A glutamine on one helix of the target, a bacterial ABM domain-containing protein, lay where the second and third helices of a 64-residue minibinder came together. Around it the site offered leucines, valines and isoleucines, along with charged side chains that included a lysine and an aspartate.

Target sequence: MVDNCVSIHPYFVIKPGCSDQFREVCKKFISKTSSEQGCLYYGFSFAGHQAFCREGYVDADAALLHLDNVGVVIQEALQYAEIERLEIHGNADQLDILKEKVAALNPVLFTLEQGFRH

Starting binder sequence: GRLIRRMRGLARRVGAGALKPTIAFVQLARMEKEIRTPEERRVHEEVKAFLRQAVREADARRNQ

This is the structural model for those sequences.
């Protein structure tokens, strides 16, 4: 079985005093993402003033559609947090589909070589 | 100089349909730490306003 999952790994640093506001933005992310048929899992994890979104999509096209879907919410999030690091993980074929389209984000691309997904 | 050209380049590519507005907006936000002059700050704010509107318009089209 081929695993075409593309996961996006945004590492946020919440700005001083913006914890409640950022968490309200997370609710909007969840609301807009919950209707995406290609989203496999989606949620926010916190460690102090750091936040991370655990998110996976059935393939590169689904990941790209997600970025289109939440663009307005991303704008709001960047009022309350900075993106410290962005990674995108997927198999070689899926990364080939998306890499030029997301190049301006300067993500670190991690090629999935071994593993499984149930 | 070079930073101003890069910021204006994002806006031009979005206007031409060659770059997605959300991607340009995130890139612009991450360029803020490179700003060193008042002119660079002014251009950054001008491009940000343009990109913010472009993202809103793309979102509206998706919802129609």
């Amino acid at each position: 079985m081929v695993d075409n999952c593309v996961s996006i790994h945004p590492y946020f640093v919440i700005k001083p005093g913006c914890s409640d506001q950022f968490r309200e933005v997370c609710k909007k992310f969840i609301s807009k993402t919950s209707s995406e048929q290609g989203c496999l899992y989606y949620g926010f994890s916190f460690a102090g003033h750091q936040a991370f979104c655990r998110e996976g999509y059935v393939d590169a096209d689904a990941a790209l559609l997600h970025l289109d879907n939440v663009g307005v919410v991303i704008q709001e999030a960047l009022q309350y947090a900075e993106i410290e690091r962005l990674e995108i993980h997927g198999n070689a074929d899926q990364l080939d589909i998306l890499k030029e389209k997301v190049a301006a984000l300067n993500p670190v691309l991690f090629t999935l070589e071994q593993g499984f997904r149930h | 100089g070079r930073l101003i050209r890069r910021m204006r380049g994002l806006a031009r590519r979005v206007g031409a349909g060659a770059l997605k507005p959300t991607i340009a907006f995130v890139q612009l936000a991450r360029m803020e730490k490179e700003i060193r002059t008042p002119e660079e700050r002014r251009v950054h704010e001008e491009v940000k306003a343009f990109l913010r509107q472009a993202v809103r318009e793309a979102d509206a089209r998706r919802n129609q």

All structures and outcomes described here were computed, and none was tested in the laboratory. In the starting model, that glutamine, target Q75, touched binder F25, R52 and V55. Each mutant was built on and compared with the reference, meaning the best design so far, which at first was the starting binder. All swaps were in the binder.

R52L, in helix 3, ranked lower than the reference. The arginine had rested against target Q75, whereas the leucine mutant could not be placed reliably on the target. A branched hydrocarbon may have been a poor neighbour for the glutamine's amide, but there were no dependable new contacts to support that reading.

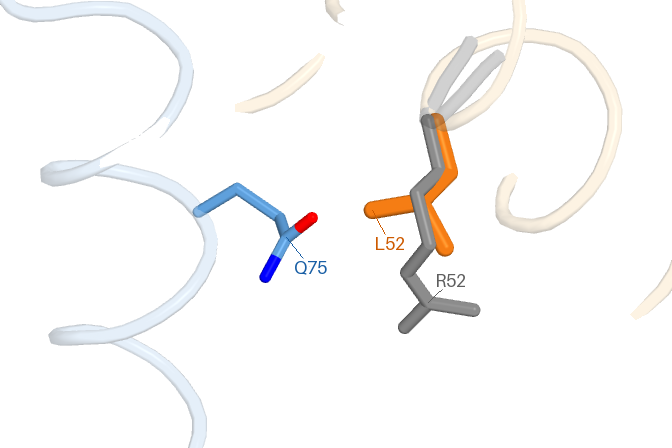
R52L beside target Q75, with the old side chain in gray, the new one in orange and the target residue in blue. In every panel, a dashed line is a polar contact in that particular model; only those that persist from model to model count as bonds in the text.

The helix 2 swap I23V was predicted to bind worse. Isoleucine had lain against target V102, A104 and L105. Valine, shorter by one carbon, kept A104 and L105 but no longer reached V102, which suggested that this hydrophobic patch needed the extra length.

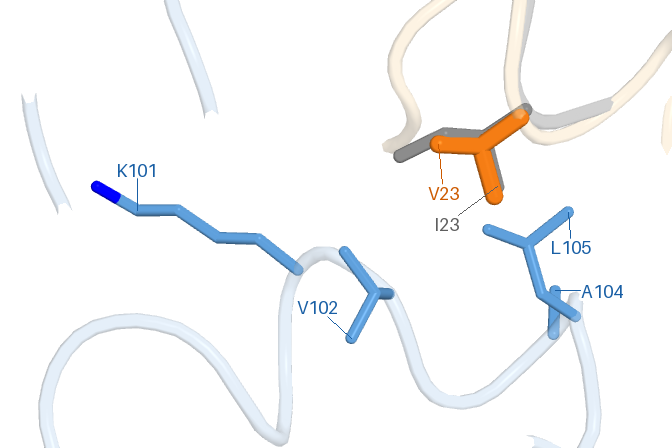
I23V with target K101, V102, A104 and L105.

With I23M at the same position, predicted binding was weaker. Methionine retained target V102 and L105 and exchanged A104 for L67, while binder R30 gained a hydrogen bond to the backbone of target N106. Reach alone therefore seemed insufficient, and the stiffer, branched isoleucine may have fitted the patch better than a flexible chain.

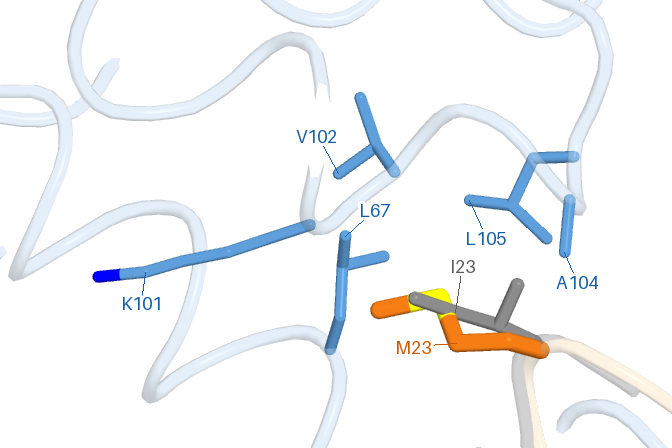
I23M among target L67, K101, V102, A104 and L105.

F25A, also in helix 2, was predicted to be strongly deleterious. The phenyl ring had covered target Q75 and L78, and with only a methyl group left, the binder had no trustworthy modelled position. The ring's broad nonpolar face probably helped to anchor this helix.

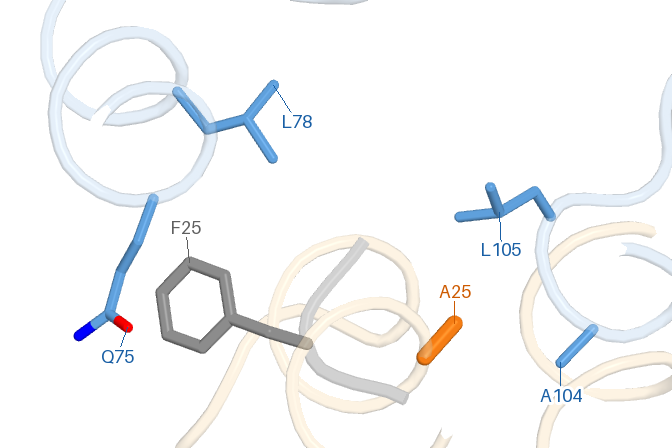
F25A with target Q75, L78, A104 and L105.

The F25N mutant ranked far lower. Asparagine put a small polar amide where the ring had met target Q75 and L78, and the binding arrangement was again uncertain. Taken with the alanine result, this pointed to a need for hydrophobic bulk at position 25.

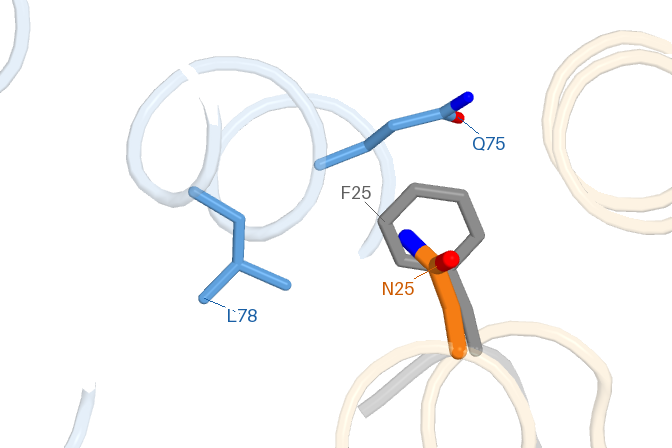
F25N next to target Q75 and L78.

R52S was predicted to bind better, and this mutant became the reference. Where arginine had leaned on target Q75, serine only grazed it, so added contact did not explain the gain. Since leucine had ranked below arginine, one possibility was that a side chain both small and polar sat most comfortably beside the glutamine.

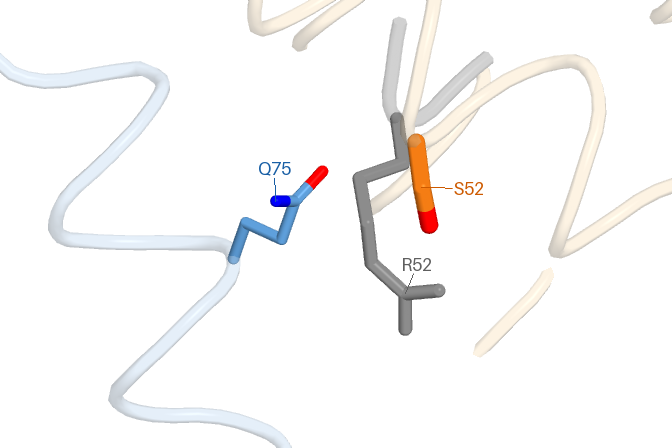
R52S next to target Q75.

Combining A29L in helix 2 with V55N and D59Y in helix 3 made predicted binding much weaker. In the reference, A29 had lightly brushed target L78, V55 had sat against target G71, V72 and Q75, and D59 had touched target V72 and formed a salt bridge with target K32. The mutant gave no reliable complex. Crowding at 29, polarity at 55 or loss of charge at 59 could each have contributed.

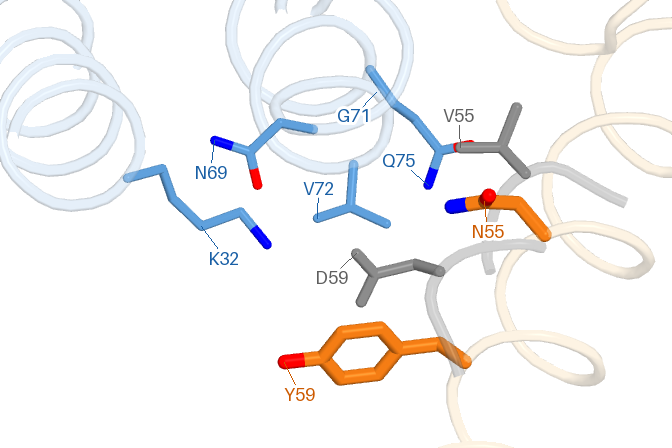
V55N and D59Y, with the mutant laid onto the earlier design's pose, near target K32, N69, G71, V72 and Q75.

A29G ranked lower than the reference. Glycine gave up alanine's faint contact with target L78, and farther away binder R62 lost a hydrogen bond to the backbone of target D68. Because glycine makes a backbone more flexible, the cost may have come partly from loosening helix 2.

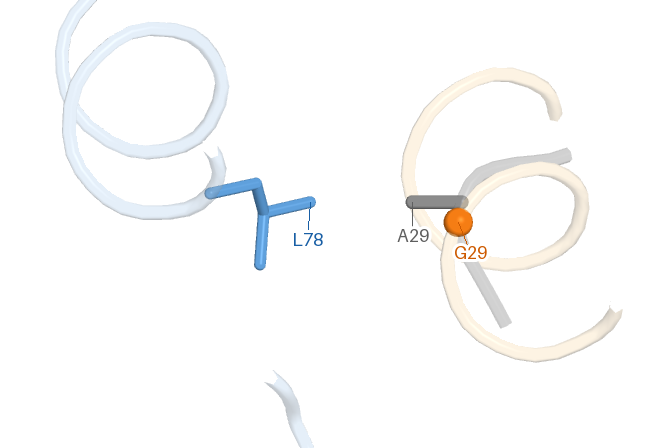
A29G beside target L78.

The helix 3 swap L51H was predicted to bind far worse. Leucine had only skimmed target Q75, and histidine made no persistent contact with the target, so the interface did little to explain so large a drop. The leucine may instead have supported the binder's own fold in a way that a polar ring could not.

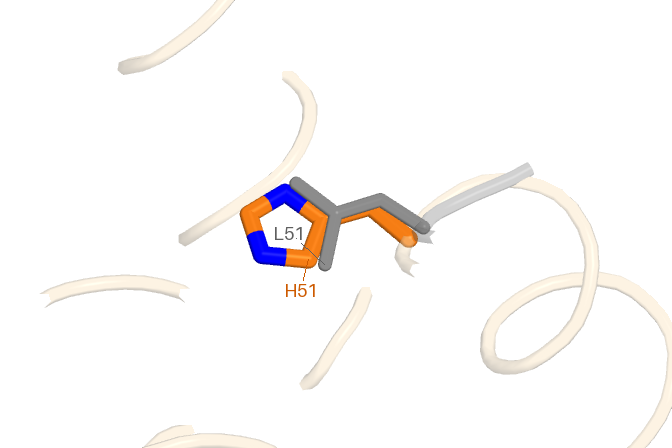
L51H, with no target residue close enough to be drawn.

Together, I23E, V55I and A60E were predicted to be deleterious. Glutamate at 23 kept target A104 and L105 but lost V102, and isoleucine at 55 kept target V72 and Q75 but lost G71. Position 60 had no lasting target contact in either form, and binder K20 stopped packing against target D68. A charge on the hydrophobic patch was a plausible liability, although this mutant did not isolate it.

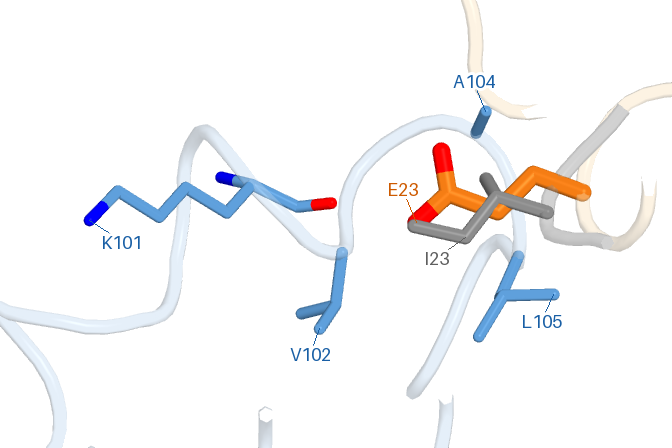
I23E with target K101, V102, A104 and L105.

Predicted binding was weaker with S52N. Serine had hardly met target Q75, whereas asparagine lay against it and formed hydrogen bonds to it through both side chain and backbone. The richer contacts did not account for the result. Polar groups must shed water to pair with each other, and these bonds may not have repaid that cost. Serine stayed in the reference.

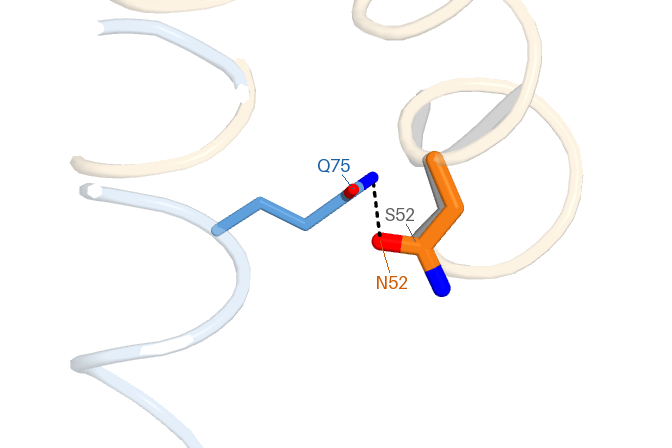
S52N beside target Q75.

Q27A, in helix 2, ranked far higher and joined R52S in the new reference. Alanine sat against target A104, as glutamine had. Elsewhere, binder I23 lost its contact with that same residue, and binder R62 lost its hydrogen bond to the backbone of target D68. These losses offered no clear reason for the gain. A methyl group may simply have matched the small, nonpolar A104 better than a long polar chain, and alanine also favors helices.

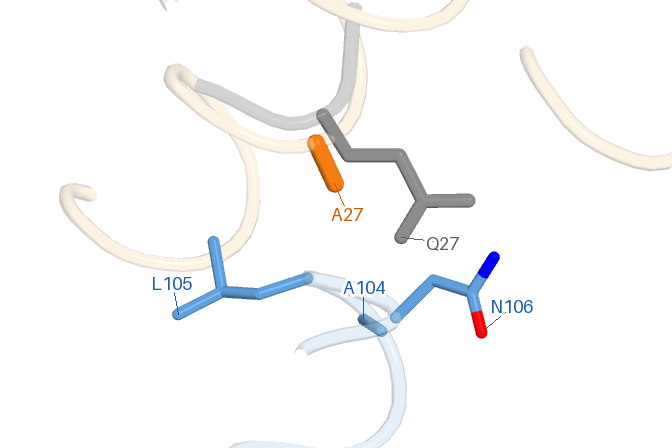
Q27A with target A104, L105 and N106.

The mutant carrying K20S, V26Y and R56N was predicted to bind much worse. In the loop before helix 2, serine replaced the lysine's packing and salt bridge with a hydrogen bond to the same partner, target D68. Valine at 26 had touched target L105, and tyrosine extended to I74 and I83 as well. In helix 3, asparagine at 56 formed a hydrogen bond to target Q75, where arginine had only brushed V72 and Q75.

Binder T22 and V55 picked up contacts with target L67 and Q75 respectively, while binder L19 and R30 lost theirs with target A104 and I83. The tyrosine may have been too bulky or polar for its aliphatic surroundings, but its effect could not be separated from the other swaps.

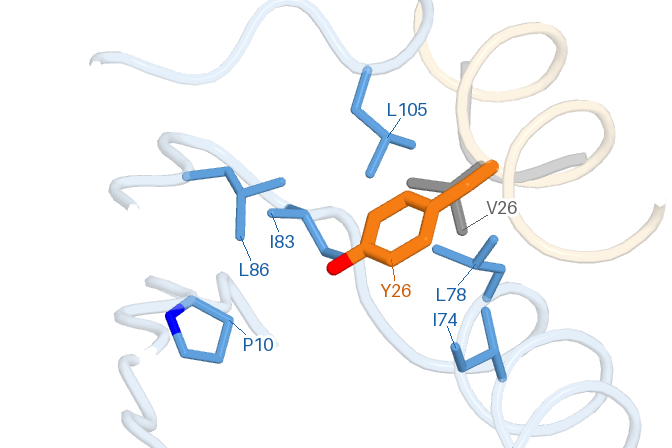
V26Y among target P10, I74, L78, I83, L86 and L105.

G15K, K20S and V26I were predicted to be beneficial as a set, and all three were carried into the reference. Position 15, in helix 1, had no stable target contact before or after. Serine at 20 again traded the salt bridge to target D68 for a hydrogen bond, and isoleucine at 26 added target I74 to the valine's contact with L105. Binder T22, V55, L19 and R30 changed contacts as in the preceding mutant, and the backbone of binder S52 gained a hydrogen bond to target Q75.

Because K20S appeared in both mutants, it could not alone explain their opposite outcomes. A modest hydrophobic extension at 26 was a reasonable explanation for the gain, though V26I was never tried by itself.

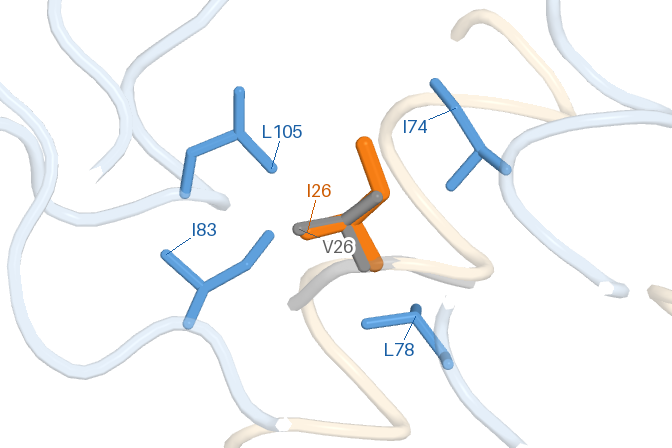
V26I with target I74, L78, I83 and L105.

A mutant with R13M, R30L and R62K ranked lower. In helix 1, methionine lost the marginal contact of R13 with target A104. Leucine at 30 replaced a hydrogen bond to the backbone of target L105 with nonpolar contacts to L78, I83 and L105. Lysine at 62 formed a salt bridge with target D68, where arginine had bonded to that residue's backbone and lain along D68 and N69.

The binder also shifted on the target. Its T22 moved from target L67 to D68, its I26 reached G71, and its K33 bonded to the backbone of I83, while its I23 and F25 lost target V102 and L78 respectively. Those hydrophobic losses may have outweighed the gains, but no single swap could be held responsible.

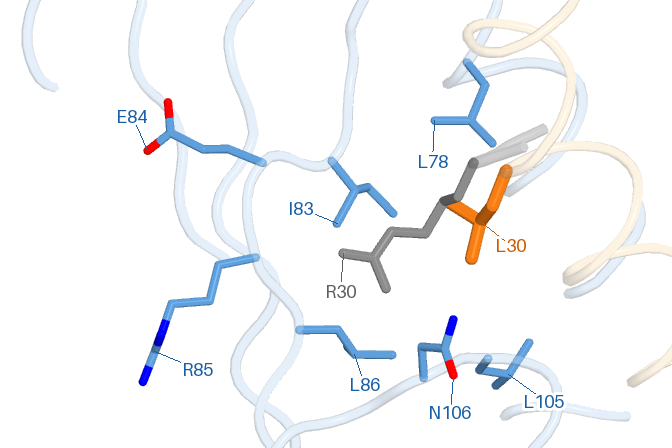
R30L with target L78, I83, E84, R85, L86, L105 and N106.

With I26Y, R56H and D59Y, predicted binding was far weaker. Tyrosine at 26 kept target I74 and L105 and added I83 and L86. Histidine at 56, like arginine, scarcely met target V72 and Q75. Tyrosine at 59 still touched target V72, but it packed against target K32 and formed a hydrogen bond to it in place of the salt bridge. Binder T22 lost target L67, and binder R62 lost target N69. Both mutants with Y26 had thus fallen sharply, consistent with an oversized ring, although the missing charge at 59 could also have mattered.

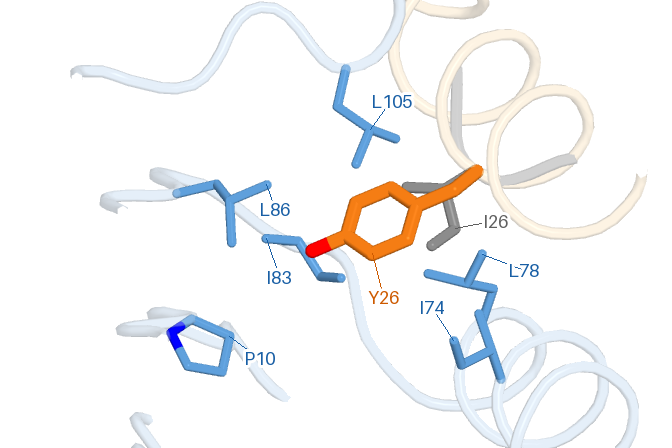
I26Y among target P10, I74, L78, I83, L86 and L105.

The best design overall carried G15K, K20S, V26I, Q27A and R52S. It ranked far higher than the starting binder, and its interface was modelled with confidence.

Final binder sequence: GRLIRRMRGLARRVKAGALSPTIAFIALARMEKEIRTPEERRVHEEVKAFLSQAVREADARRNQ

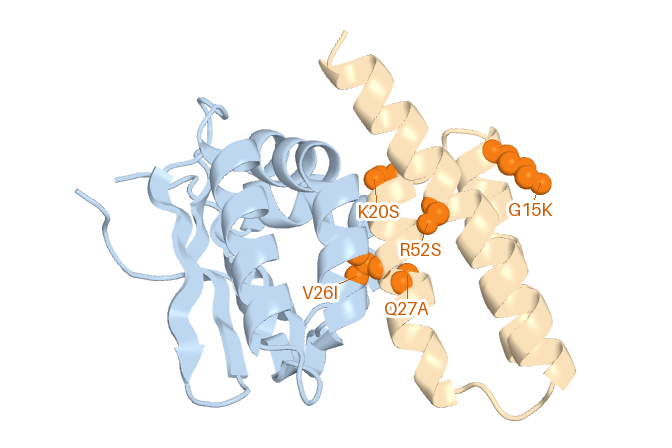
The whole final complex, with the target in pale blue, the binder in pale orange and the side chains that differ from the start as orange spheres.

For this target, the predictions favored a largely hydrophobic face on binder helix 2. Single swaps supported phenylalanine at 25 against target Q75 and L78, isoleucine at 23 against target L67, V102 and L105, and alanine at 27 against target A104. They also favored a small serine at 52 beside target Q75, and keeping binder L51 and A29 despite their slight contact. Evidence from combined swaps was less direct, but pointed to isoleucine at 26 against target I74 and L105, and valine at 55 against target G71, V72 and Q75. Around these, the preferred design paired binder D59 with target K32, binder R30 with the backbone of target L105, and binder S20 and R62 with target D68.

The predictions disfavored a small or polar residue at 25, a shorter or more flexible one at 23, glycine at 29, histidine at 51, and the larger side chains tried at 52. Combinations that placed tyrosine at 26 or 59 also ranked far lower, even where they reached more of the target.